# Shaping an antibody against the cystatin domain of histidine-rich glycoprotein

An arginine, set among the hydrophobic residues of a strand, marked the centre of this site on the cystatin domain of human histidine-rich glycoprotein. Both chains of an antibody Fv reached toward it.

Target: VSPTDCSAVEPEAEKALDLINKRRRDGYLFQLLRIADAHLDRVENTTVYYLVLDVQESDCSVLSRKYWNDCEPPDSRRPSEIVIGQCKVIATRHSHESQDLRVIDFNCTTSSVSSALA

Starting antibody: VH: QVQLVQSGAEVKKPGASVKVSCKAFGYTYDRVFTHWVRQAPGQGLEWVGWILPKLGITNYAQKFQGRVTMTRDTSISTAYMELSRLRSDDTAVYYCARPKGIFKPEGGMAYWGQGTMVTVSS VL: DIQMTQSPSSVSASVGDRVTIACRASQSINKYLNWYQQRPGKAPQLLIYAASTLQSGVPSRFSGSGSGTDFTLTINSLQPEDFATYYCQQSNSLKTTFGGGTKLEIK

All structures here were predicted, and each verdict on binding was computed from the modelled interface rather than measured. Numbering runs sequentially along each chain. Antibody residues are marked VH or VL, and unmarked residues belong to the target.

In the starting design, the arginine, R34, hydrogen-bonded to the backbones of VL S91 and VL N92. In CDR-H3, VH I102 and VH K104 paired their backbones with I35, while VH R31 in CDR-H1 formed a salt bridge with E10. Each round was built on and compared with the best design so far, called the reference.

## Round 1

VH T58K+F103S+K104A was predicted to impair binding. In CDR-H2, VH K58 lost threonine's hydrogen bond to S76, while the smaller CDR-H3 side chains gave up packing against D37 and R34. These losses may have added up.

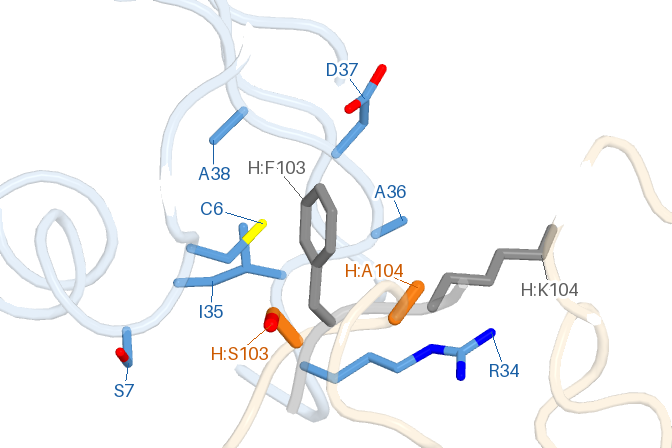
VH F103S+K104A near C6, R34 and D37, with old side chains gray, new ones orange and target residues blue. Each close-up shows one of several predicted models, with close polar atoms joined by dashes; the text follows the consensus of the predictions, so the two can differ.

## Round 2

VH T58S+K104V was also predicted to impair binding. Serine only brushed S76, although VH Y60 picked up a hydrogen bond there. Valine preserved lysine's packing and backbone pairing, but neighbouring VH F103 slipped off I35, perhaps loosening the loop's fit.

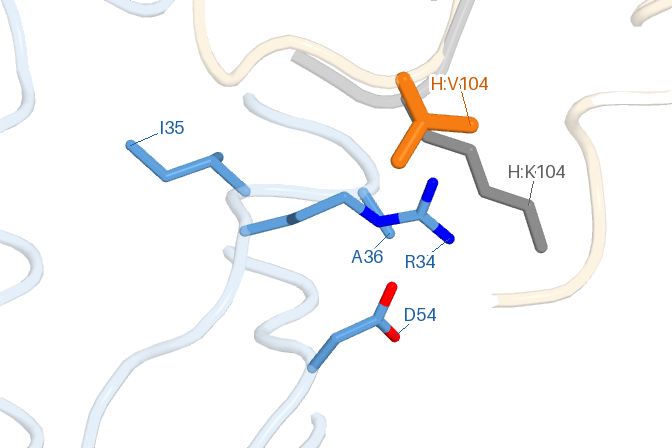
VH K104V beside R34, I35 and A36.

## Round 3

VH I102D+F103I+K104F was predicted to impair binding greatly. The original trio had packed along R34 through D37, whereas the variant could not be placed reliably. Aspartate might be costly to bury where isoleucine had sat, but the uncertain structure could not establish that.

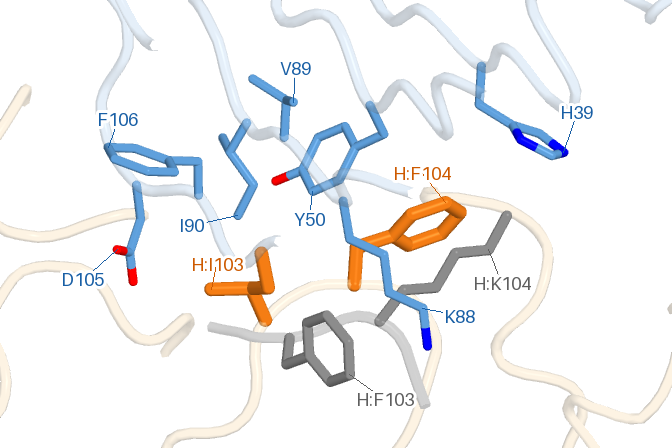
VH F103I+K104F near H39, Y50 and I90, with the old binder laid onto the new pose.

## Round 4

VH F103V+K104A left predicted binding about the same, so the reference stayed. Valine still covered C6 and I35, and alanine kept the backbone bond to I35 and packing on R34 and A36. Backbone bonds need no long side chain, which may explain this tolerance.

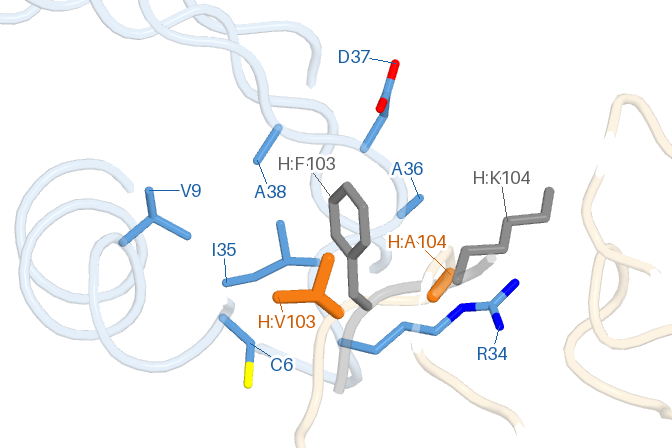
VH F103V+K104A among C6, R34, I35 and A36.

## Round 5

With VH T58R+F103V, predicted binding was again essentially unchanged. Valine packed against P3, C6 and I35, while arginine gave up the S76 hydrogen bond. Losing that bond therefore seemed insufficient to explain rounds 1 and 2.

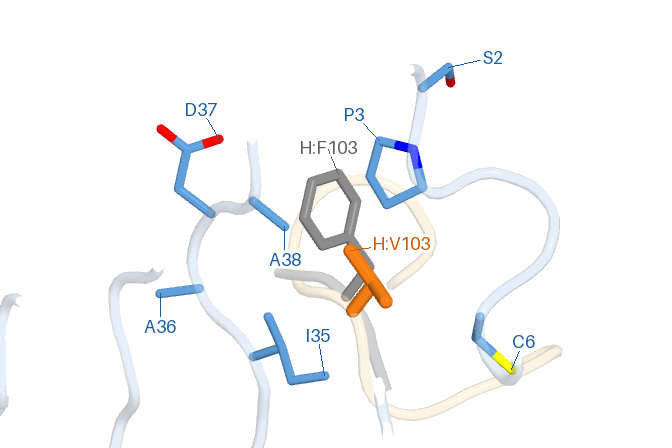
VH F103V near P3, C6 and I35.

## Round 6

VH L52F+T58S was predicted to impair binding severely. These CDR-H2 positions had contacted L33 and S76, and no dependable arrangement emerged afterwards. Phenylalanine may have been too bulky against L33, though it was not tested alone.

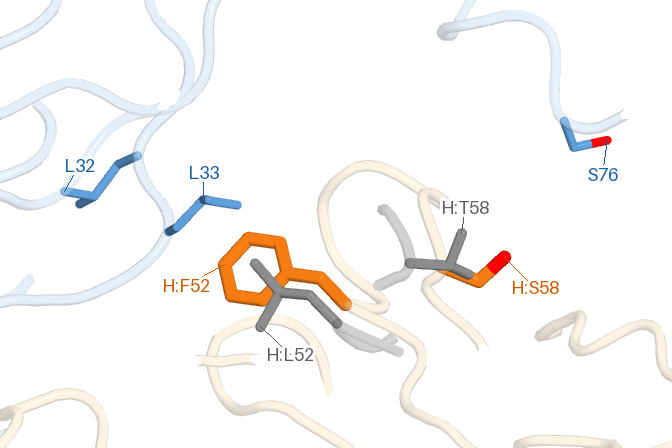
VH L52F+T58S with L32, L33 and S76.

## Round 7

A large impairment was predicted for VH T34F+K104A. VH T34 in CDR-H1 had made no lasting target contact, and the new complex was too uncertain to interpret. Since round 4 had tolerated the alanine, suspicion fell on phenylalanine disturbing the antibody's own packing.

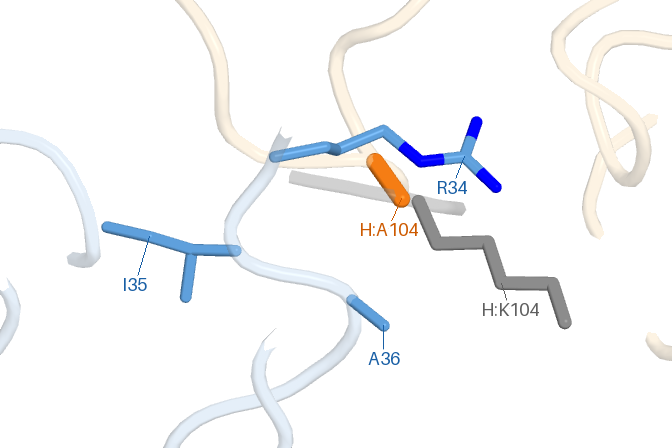
VH K104A beside R34, I35 and A36.

## Round 8

VH I102D + VL L94E was predicted to impair binding greatly. Isoleucine had rested against E10, R34 and I35, and the CDR-L3 leucine against R34 and I84. The variant found no convincing placement. Acids might look attractive beside an arginine, but hydrophobic packing probably mattered more here.

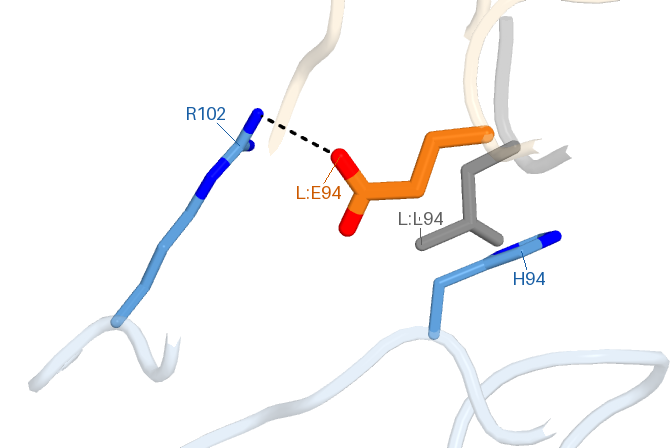
VL L94E near H94 and R102, with the old binder laid onto the new pose.

## Round 9

VH P105W + VL T53N was predicted to improve binding greatly and became the reference. Proline in CDR-H3 had only grazed A36, whereas tryptophan packed against C6 and D37. The CDR-L2 position made no persistent contact before or after, so the broad indole ring was the likelier contributor.

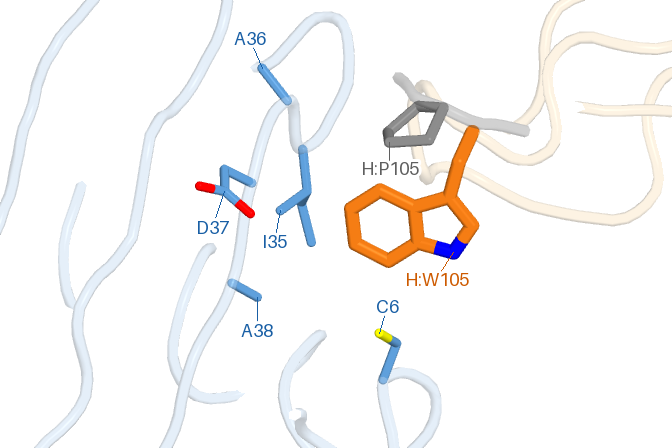
VH P105W near C6, A36 and D37.

## Round 10

Against this new reference, VH L55N+K104A was predicted to impair binding sharply. Leucine in CDR-H2 had packed against N69, but asparagine merely skimmed Q31 and P73. Alanine preserved the strand contacts, pointing to the lost leucine as the probable cost.

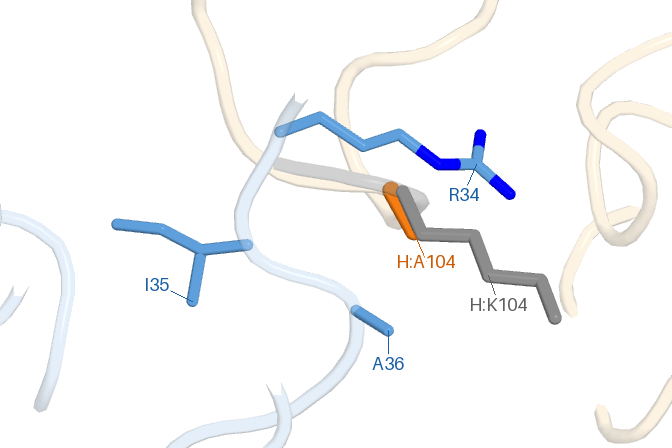
VH K104A alongside R34, I35 and A36.

## Round 11

VH P99E+K104A + VL S93Y was predicted to impair binding. Tyrosine in CDR-L3 gained packing on L117, alanine held the strand, and glutamate in CDR-H3 stayed out of contact, as proline had. Elsewhere, VH Y29 left E10, and VH R31 exchanged contacts with E14 and N69 for the L32 backbone. No single cause stood out.

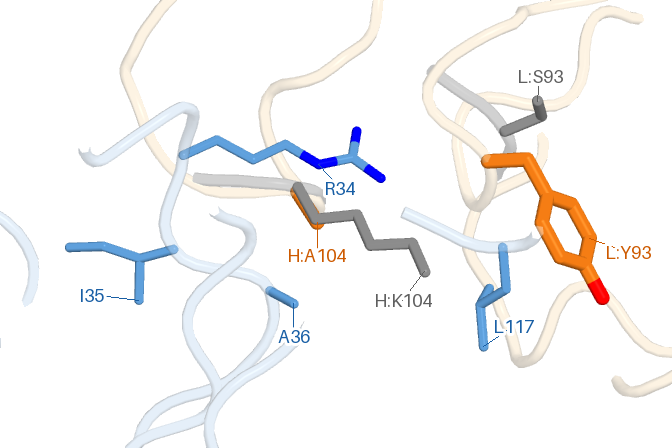
VH K104A + VL S93Y with R34, A36 and L117.

## Round 12

VH R31T+K104V was predicted to impair binding heavily. In the reference, arginine had formed a salt bridge with E14 and a hydrogen bond to N69; threonine made neither. Valine retained the strand contacts, so losing arginine was the likelier problem, even though VH K54 took up a salt bridge with E14.

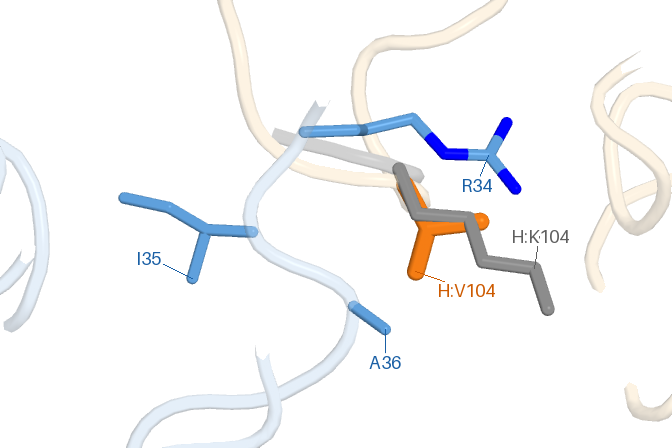
VH K104V next to R34, I35 and A36.

## Round 13

Predicted binding was impaired by VH K104A+W105G. Alanine again held the strand, but glycine, lacking a side chain, abandoned C6 and D37. This supported the inference that tryptophan had contributed in round 9.

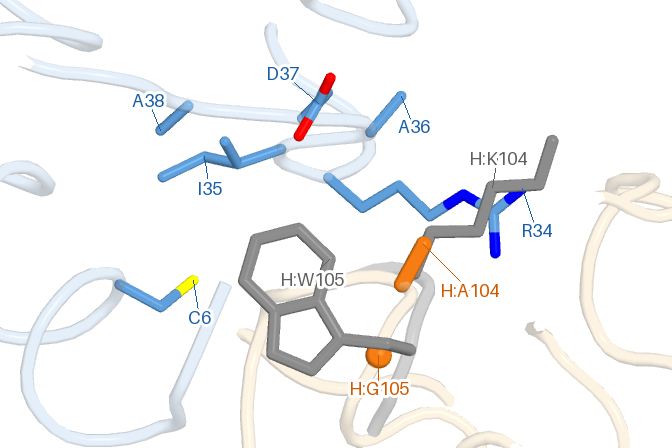
VH K104A+W105G near C6, R34 and D37.

## Round 14

VH D30T + VL N92Y+S93Y was predicted to improve binding slightly, and all three replacements were carried forward. VL Y92 kept the backbone bond to R34, VL Y93 lightly touched R34, L117 and A118, and VH position 30 remained out of contact. These contacts did not clearly explain the gain.

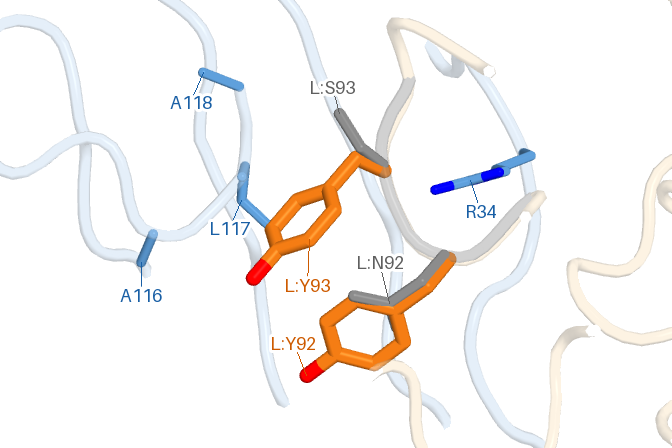
VL N92Y+S93Y beside R34, L117 and A118.

## Round 15

VH I102D+W105N was predicted to impair binding greatly. The antibody adopted a different pose: asparagine bonded to R34 and A36 in place of tryptophan's packing on D37, and aspartate kept none of isoleucine's contacts. All three variants containing VH I102D had fared badly, possibly because it put negative charge near E10, although it always came with other replacements.

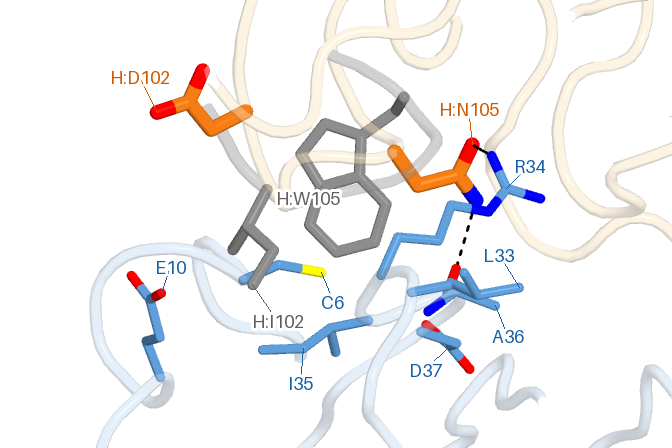
VH I102D+W105N with E10, R34, I35 and A36.

## Round 16

VH P99E+K104A was predicted to improve binding slightly and entered the reference. Glutamate made no stable target contact, while alanine kept the strand contacts and removed a positive charge near R34. VH R31 shifted toward the backbones of L32 and L33.

Reduced repulsion may have helped, but context evidently mattered: the unsuccessful design of round 11 differed from this one only in lacking VH D30T and VL N92Y.

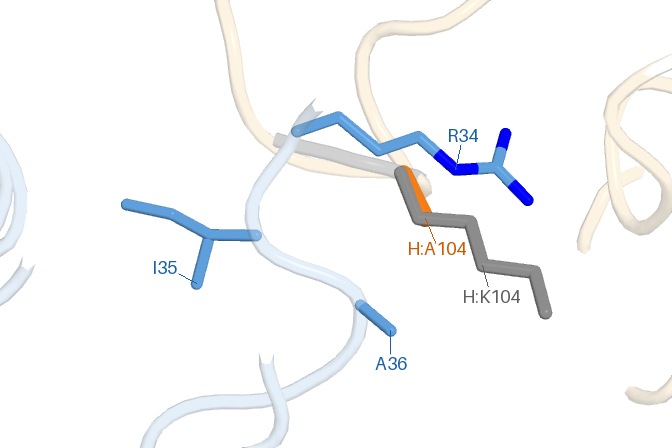
VH K104A near R34, I35 and A36.

## Round 17

A large impairment was predicted for VH R31L + VL Y93S. Leucine packed against E14 and L32 but could not supply arginine's salt bridge or hydrogen bonds, and serine lost the packing on L117. Together with round 12, this suggested that VH position 31 needed arginine's reach and polar tip.

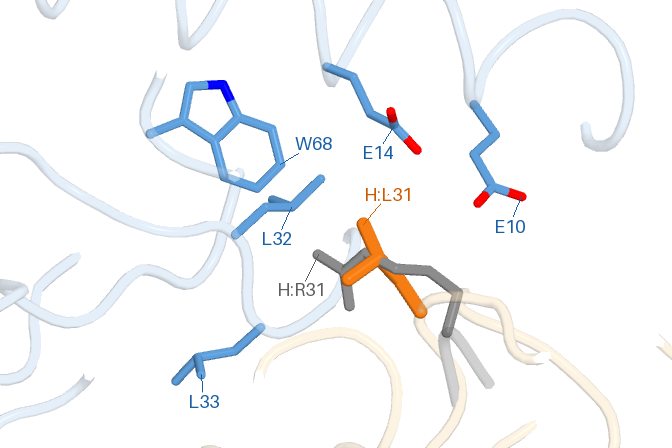
VH R31L among E14, L32 and L33.

## Round 18

VH A104F + VL S91I+Y92E was predicted to impair binding severely. Phenylalanine kept alanine's contacts, but both CDR-L3 backbone bonds to R34 disappeared. The new side chains may have displaced that loop, since even backbone bonds depend on how the surrounding residues fit.

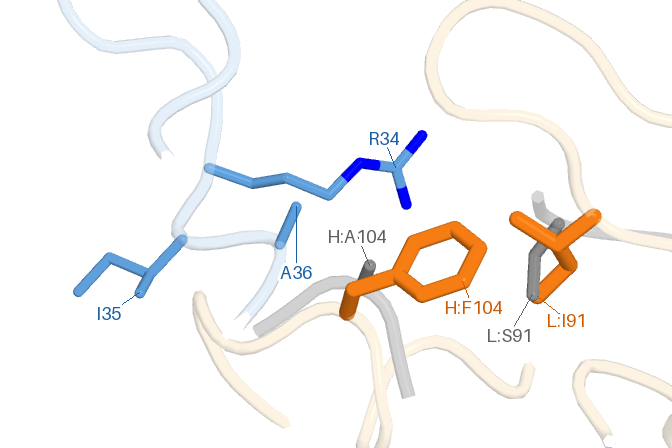
VH A104F + VL S91I beside R34, I35 and A36.

## The final design

The best design came from round 16, with predicted binding greatly improved over the start. It carried VH D30T+P99E+K104A+P105W and VL T53N+N92Y+S93Y.

Final antibody: VH: QVQLVQSGAEVKKPGASVKVSCKAFGYTYTRVFTHWVRQAPGQGLEWVGWILPKLGITNYAQKFQGRVTMTRDTSISTAYMELSRLRSDDTAVYYCAREKGIFAWEGGMAYWGQGTMVTVSS VL: DIQMTQSPSSVSASVGDRVTIACRASQSINKYLNWYQQRPGKAPQLLIYAASNLQSGVPSRFSGSGSGTDFTLTINSLQPEDFATYYCQQSYYLKTTFGGGTKLEIK

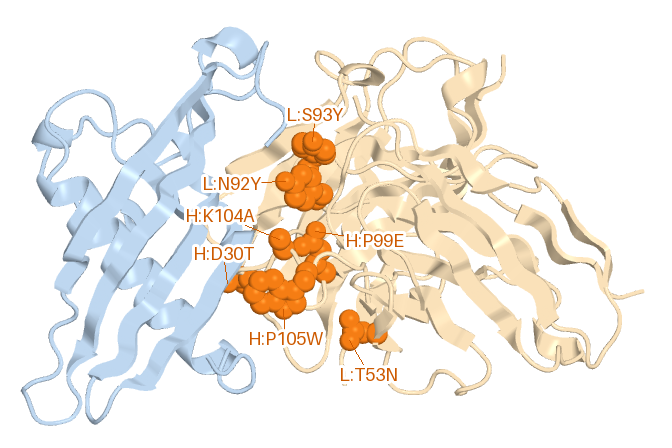
The final complex, with the target pale blue, the binder pale orange and side chains that differ from the start as orange spheres.

## What this target wanted

The predictions favored a binder that paired its CDR-H3 backbone with I35 and held R34 through the backbones of VL positions 91 and 92. Around those bonds they favored hydrophobic packing: isoleucine at VH 102, phenylalanine or valine at VH 103, tryptophan at VH 105 against D37, and leucines at VH 55 and VL 94. Alanine sufficed at VH 104, while arginine at VH 31 suited the acidic patch of E10 and E14.

The predictions argued against acids at VH 102 or VL 94, bulky rings at VH 34 or VH 52, removing VH R31, and disturbing the light chain's hold on R34. Because every round combined replacements, these preferences remained inferences about individual positions.